The binder covered a surface of the Methylobacterium MucR family transcriptional regulator that has two parts: a largely hydrophobic helical face edged with acidic residues, and a proline-rich loop with exposed backbone. The starting minibinder, 84 residues long, laid two helices and their connecting loop across both.

Target sequence: MASELTLMTADIIALYLINNACSTQELPELIRSVHSALEDIERTSKPVEVQEAPPVPIETTVTPDYIISLEDGKPYKTLGRHLHTRGLTPEQYRRKWGLPPDYPMIAPTYAAERAALAKRGGFGRKAAADVQPAPNEAE

Starting binder: SEELRRRARELIKEIISLFKQRDRLWERFGEIARERRRRGKGGYPSSKIRKEYISRRRELEERLRKALEQLREVREEMEREAKQ

Predicted structure:
Amino acid sequence: MASELTLMTADIIALYLINNACSTQELPELIRSVHSALEDIERTSKPVEVQEAPPVPIETTVTPDYIISLEDGKPYKTLGRHLHTRGLTPEQYRRKWGLPPDYPMIAPTYAAERAALAKRGGFGRKAAADVQPAPNEAE
Amino acid sequence: SEELRRRARELIKEIISLFKQRDRLWERFGEIARERRRRGKGGYPSSKIRKEYISRRRELEERLRKALEQLREVREEMEREAKQ
């Protein structure tokens, strides 16, 4: 199963490179892009009834305190572990449900609390270590 | 044959182009969603914008499926010719 997608990826890349230049830095990205797209196409060709309806309207899934998973309709503060146990990366989840690339994986209030804690700790540490984003510019 | 090899090259070029168009469409969808969110204060993509993105994505994916199937057919024919 995985070897089929890998073989197809290799075939497409090999045939492409016969007549197209690709730098050594671009090649890993091209390989990754082709393989990822083939996985997505195979996944969406399964009888996934996305068009039949998500369990809730997508516009309502992000609330301050939780994100409703479109996979089971249940609330979570973070989606990462939930998606991992279901075999989905955040990117695959976003693509599956037609969500934008920046759709959150962490509930906004929880993300804000983490940012506020990091800012307070980092602000104090930065002031001690840096002095400076600049004493007068920082203020 | 040379015609089959030419056809395979054209299909591969089309397939790679479609992958890149699909990636660009998603990036564009993200840009539109961010701009509207900035103006609308929270929430995530409007149903209209999302449906348009999904429709355009489905069109690209259908073209991609067709091109991949055509490539498979060309490869099978090339294998038959090689055995003759």

All structures and binding outcomes described here were predicted by a model, not measured. Each variant was compared with its parent sequence, the best design up to that point.

## Variant 1: I54->D

Binder I54, on the second helix, rested against target G98. With I54->D, the variant scored below the parent sequence and could not be placed reliably on the target. A carboxylate was probably a poor match for backbone that had been covered by a nonpolar side chain.

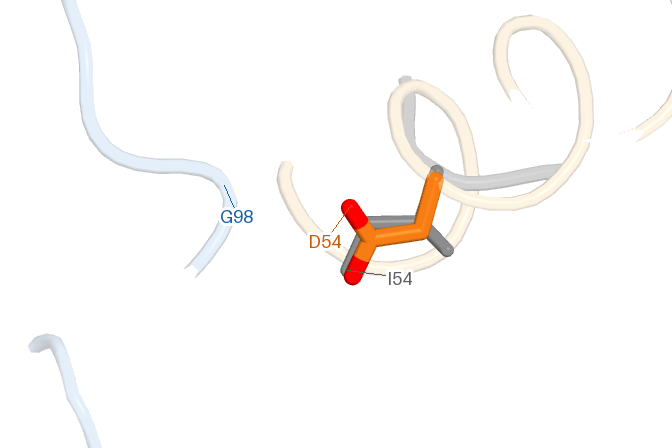
I54->D beside target G98, with the old side chain gray, the new one orange and target residues blue. In every panel, a dashed line is a polar contact in that particular model; the text goes by what most predictions agree on, which may be fewer bonds.

## Variant 2: R65->W

Binder R65 lay against target I41 and hydrogen bonded to target T44. R65->W scored below the parent sequence, leaving the binding mode uncertain. A rigid indole may have been unable to mimic arginine's flexible stem and polar tip.

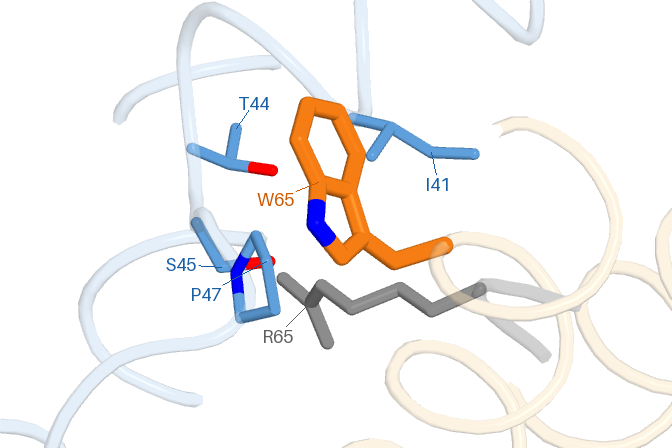
R65->W with target I41, T44, S45 and P47.

## Variant 3: R58->G

Binder R58, on the second helix, only grazed target Q51. R58->G scored above the parent sequence and was carried forward. Glycine made no stable contact, but binder E61 now reached target I41, so removing the long side chain may have let the helix settle differently.

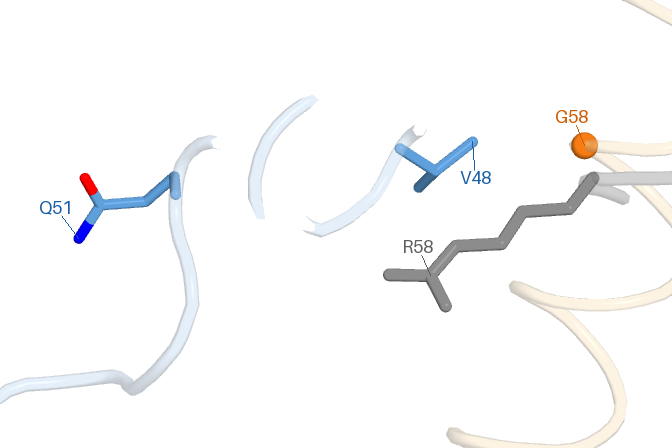
R58->G with target V48 and Q51.

## Variant 4: R34->L and R50->A

Binder R34 touched target D102, while binder R50 lay on target I58 and hydrogen bonded to the backbone of target W97. Together, R34->L and R50->A scored far below the parent sequence, with no dependable pose. Losing the backbone bond is a plausible cause, though neither substitution was isolated.

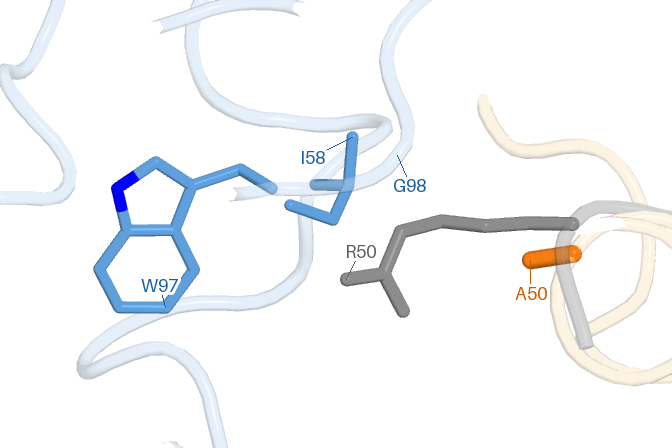
R50->A, laid onto the earlier design's pose, with target I58, W97 and G98.

## Variant 5: R34->E

R34->E reversed the charge of the first-helix residue touching target D102. It scored below the parent sequence. The glutamate sat near that aspartate, suggesting repulsion, and binder E61 lost its contact with target I41.

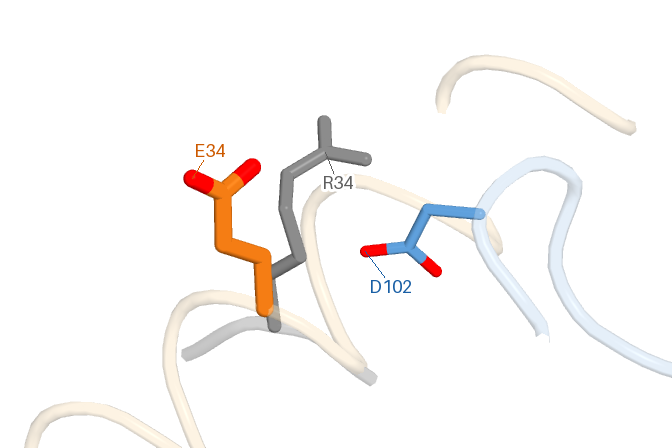
R34->E beside target D102.

## Variant 6: R34->N

R34->N replaced the same arginine at target D102 with a short, neutral amide. This variant scored above the parent sequence and took its place. Binder N34 and Y44 both hydrogen bonded to target D102, apparently outweighing losses that included its salt bridge with binder R37.

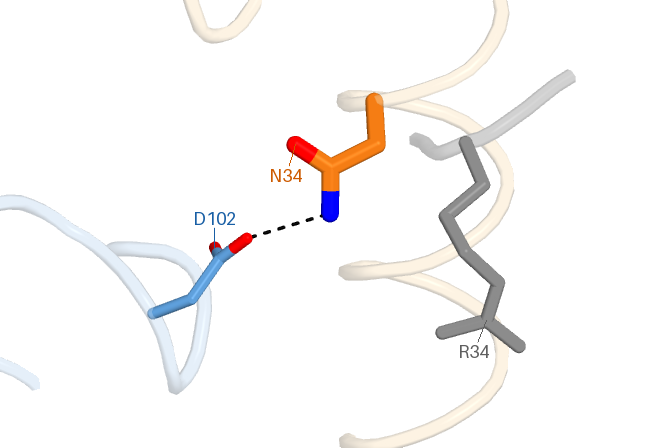
R34->N beside target D102.

## Variant 7: W26->F

Binder W26, on the first helix, contacted target R95, P100 and P101 and hydrogen bonded to the backbone of target L99. W26->F scored far below the parent sequence, and no convincing complex emerged. Phenylalanine is smaller and has no side-chain hydrogen bond donor, either of which could have mattered.

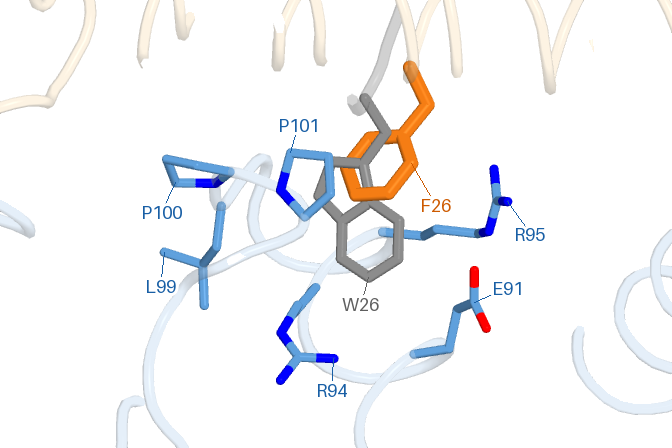
W26->F with target E91, R94, R95 and L99 to P101.

## Variant 8: A33->G and R50->P

Binder A33 just brushed target P100, and binder R50 engaged target I58 and the target W97 backbone. The combination of A33->G and R50->P scored far below the parent sequence and gave no trustworthy placement. Both substitutions tend to destabilize helices, and proline could not supply the arginine's hydrogen bond.

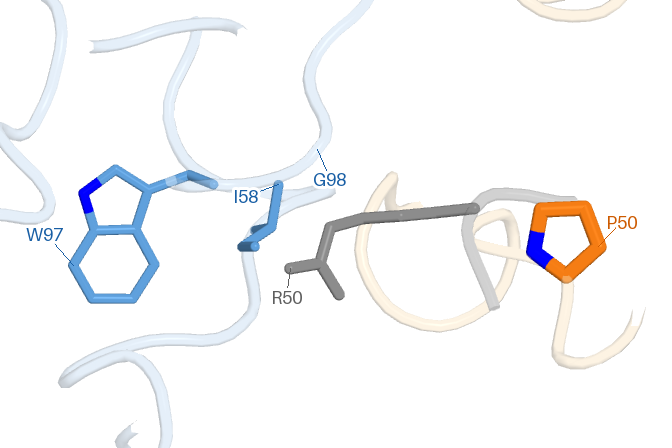
R50->P, laid onto the earlier design's pose, with target I58, W97 and G98.

## Variant 9: R50->H

R50->H put an imidazole where arginine met target I58 and W97. It scored about level with the parent sequence and was not adopted. Histidine kept both the packing and the backbone bond, and also touched target G98, suggesting that these interactions did not require arginine itself.

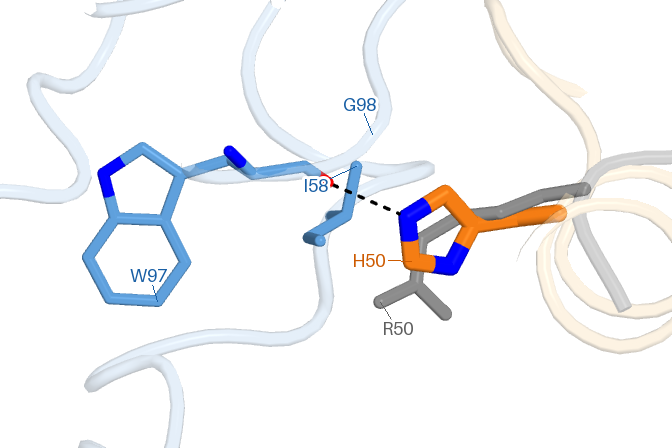
R50->H with target I58, W97 and G98.

## Variant 10: F29->T and L64->V

Binder F29 covered target G98, L99 and P100, and binder L64 met target I41. With F29->T and L64->V, the design scored far below the parent sequence and lacked a reliable pose. Shorter, beta-branched residues probably cost packing or helix stability, but their separate effects are unknown.

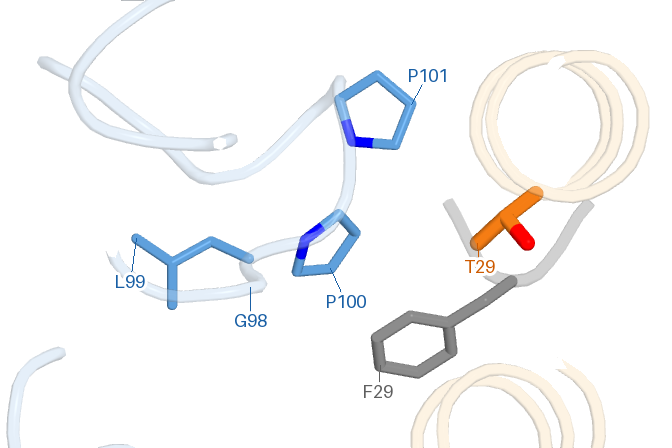
F29->T with target G98 to P101.

## Variant 11: R5->N and Y44->W

Binder R5 had no lasting target contact. Y44, in the binder's loop, touched target P100, Y103 and P104, hydrogen bonded to target D102, and paired backbones with target E59. R5->N with Y44->W scored far below the parent sequence, with the pose unresolved. The bulkier loop residue is the likelier culprit, although R5->N cannot be excluded.

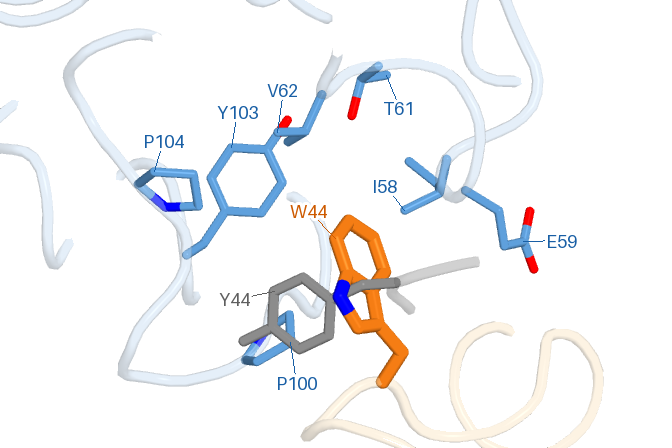
Y44->W with target residues including E59, P100, Y103 and P104.

## Variant 12: F29->Y and R75->K

Binder F29 lay across target G98 to P100, and binder R75 formed a salt bridge with target D11. F29->Y with R75->K scored above the parent sequence, and both were kept. Lysine preserved the bridge, while tyrosine retained the ring contacts and added a hydrogen bond to the target G98 backbone. That bond may have helped, but the gain belongs to the pair.

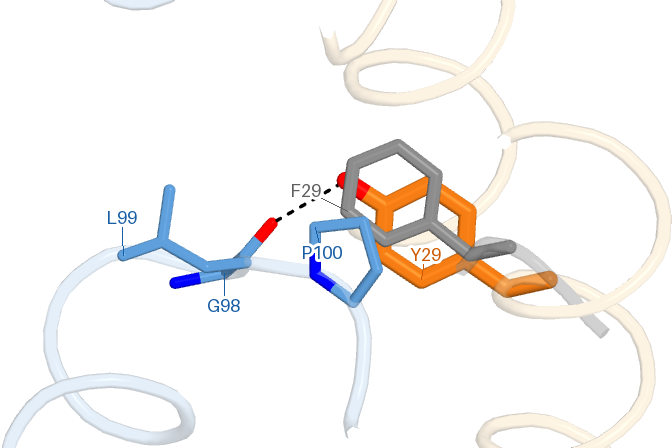
F29->Y with target G98, L99 and P100.

## Variant 13: Y53->T

From the second helix, binder Y53 leaned on target G98. Y53->T scored far below the parent sequence and yielded no credible pose. Threonine was probably too short to cover the glycine as a flat ring could.

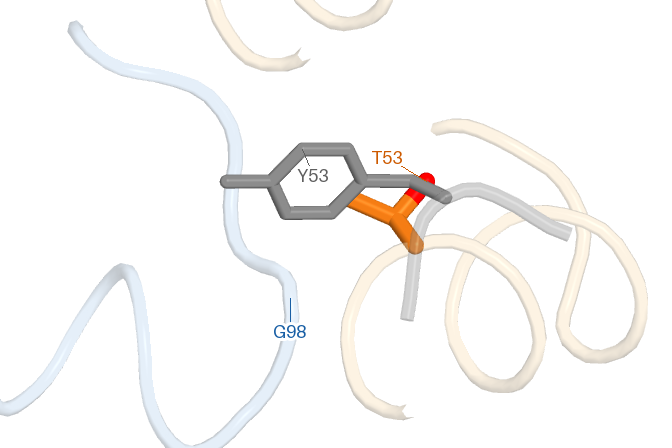
Y53->T beside target G98.

## Variant 14: I12->S and W26->Y

Binder I12 sat among target I12, L15 and Y16. Binder W26 contacted target E91, R94, R95, P100 and P101 and bonded to the target L99 backbone. The variant carrying I12->S and W26->Y scored above the parent sequence and succeeded it.

Serine hydrogen bonded to the backbone of target I12 and Y16, and nearby binder A8, R9 and I15 gained contacts, perhaps because a smaller residue allowed a closer approach. Tyrosine kept the target L99 bond and both proline contacts. Either substitution could have driven the gain.

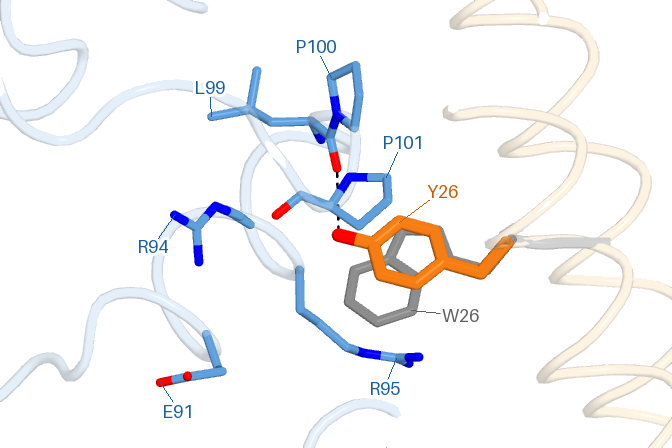
W26->Y with target E91, R94, R95 and L99 to P101.

## Variant 15: R22->Y and R57->M

Binder R22 touched target A37 and formed a salt bridge with target D40, while binder R57 lay along target R95 and hydrogen bonded to its backbone. Both were near that residue's positive charge. R22->Y with R57->M scored far below the parent sequence, without a well-defined pose. The lost polar interactions presumably outweighed any relief of repulsion.

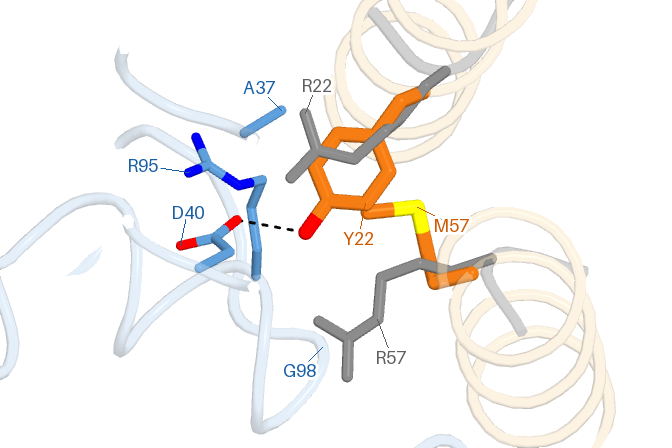
R22->Y and R57->M with target A37, D40, R95 and G98.

## Variant 16: R57->L

R57->L changed only the arginine bonded to the target R95 backbone. It scored far below the parent sequence. Leucine still touched target R95 but could not make the hydrogen bond, which points to that bond's importance. The bonds from binder N34 to target D102 and binder Y44 to target E59 also disappeared.

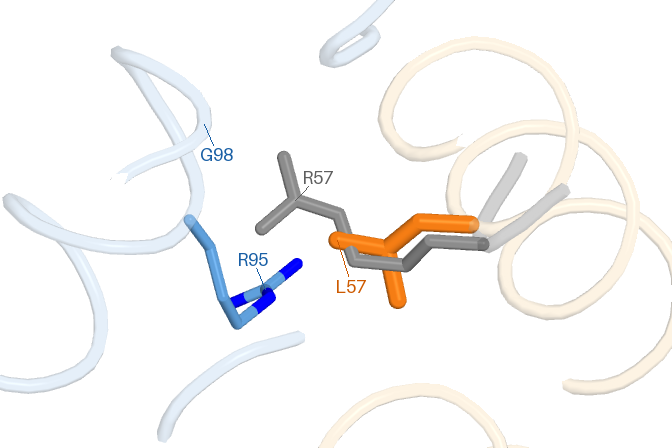
R57->L with target R95 and G98.

## Variant 17: F19->V

Binder F19, on the first helix, pressed against target V34, A37 and L38. F19->V scored above the parent sequence and was retained. Valine contacted target S33 and V34, and binder R57 kept its backbone bond without lying near the charge of target R95. A compact side chain may have allowed a better overall fit.

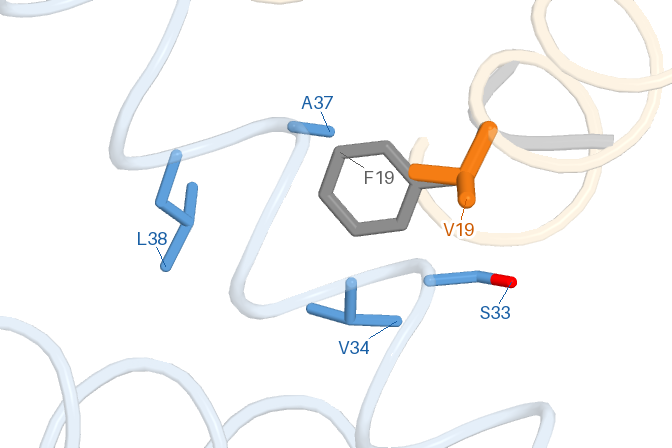
F19->V with target S33, V34, A37 and L38.

## Variant 18: Y53->T

Binder Y53 rested on target G98 in the new parent sequence, and Y53->T was tried in this background. The variant scored below that parent. Threonine made no persistent contact, and binder Y26 lost its bond to target L99 and its contact with target P100, suggesting that the Y53 ring helped seat the binder on this loop.

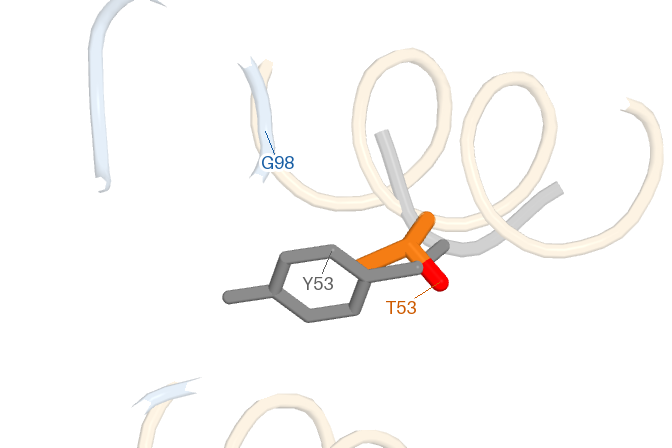
Y53->T beside target G98.

## Variant 19: Y26->F

Binder Y26 bonded to the target L99 backbone and lay against target P100 and P101. Y26->F, which removed only the hydroxyl, scored far below the parent sequence. The ring contacted target R94 and R95 instead. Since tryptophan and tyrosine both made the bond, and phenylalanine fared badly in place of either, a donor appears important here.

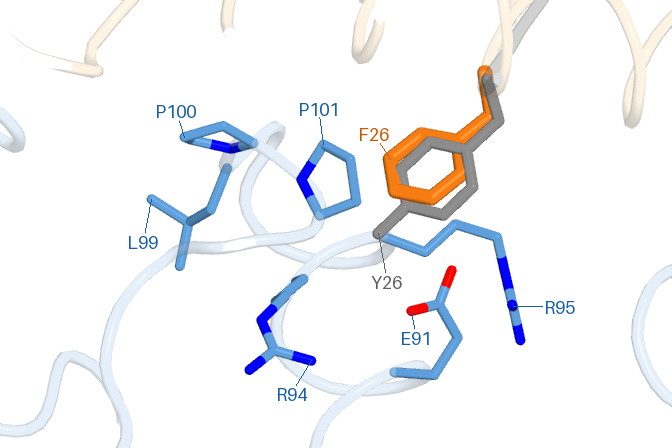
Y26->F with target E91, R94, R95 and L99 to P101.

## The final design

Variant 17 was the best overall and scored far above the starting design, with a confidently predicted interface. It carried I12->S, F19->V, W26->Y, F29->Y, R34->N, R58->G and R75->K.

Final binder: SEELRRRARELSKEIISLVKQRDRLYERYGEIANERRRRGKGGYPSSKIRKEYISRRGELEERLRKALEQLREVKEEMEREAKQ

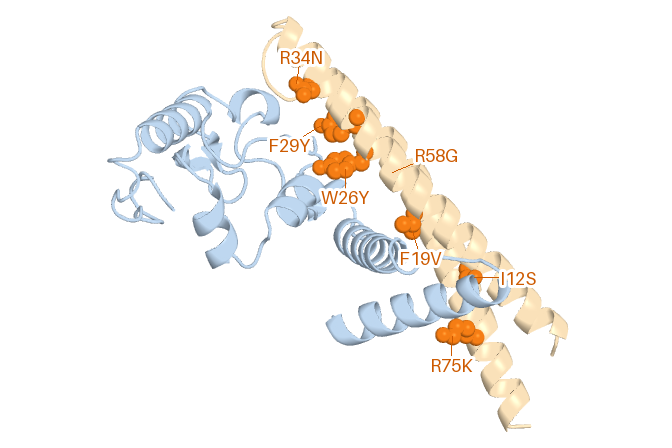
The final complex, with the target pale blue, the binder pale orange and side chains that differ from the start as orange spheres.

## What this target wants

The predictions favored hydrogen bonds to the target's exposed backbone from R95 to L99, with aromatic packing around them. On the binder, that meant a donor-bearing ring at 26, arginine at 57, arginine or histidine at 50, and tyrosines at 29, 44 and 53, although 29 and 44 were changed only in double substitutions. Neutral asparagine at binder position 34 suited target D102.

On the target's helical face, the predictions favored a compact valine at binder position 19 and glycine at the peripheral 58. Binder S12 and K75, the latter opposite target D11, each arrived in a favorable pair, while binder I16, L64 and L68 supplied hydrophobic contacts.

The binder changes to avoid, by these predictions, were phenylalanine at 26, leucine at 57, threonine at 53, tryptophan at 65 and acidic residues at 34 or 54. Every variant that removed a side-chain donor to the target backbone between R95 and L99 scored far below its parent sequence.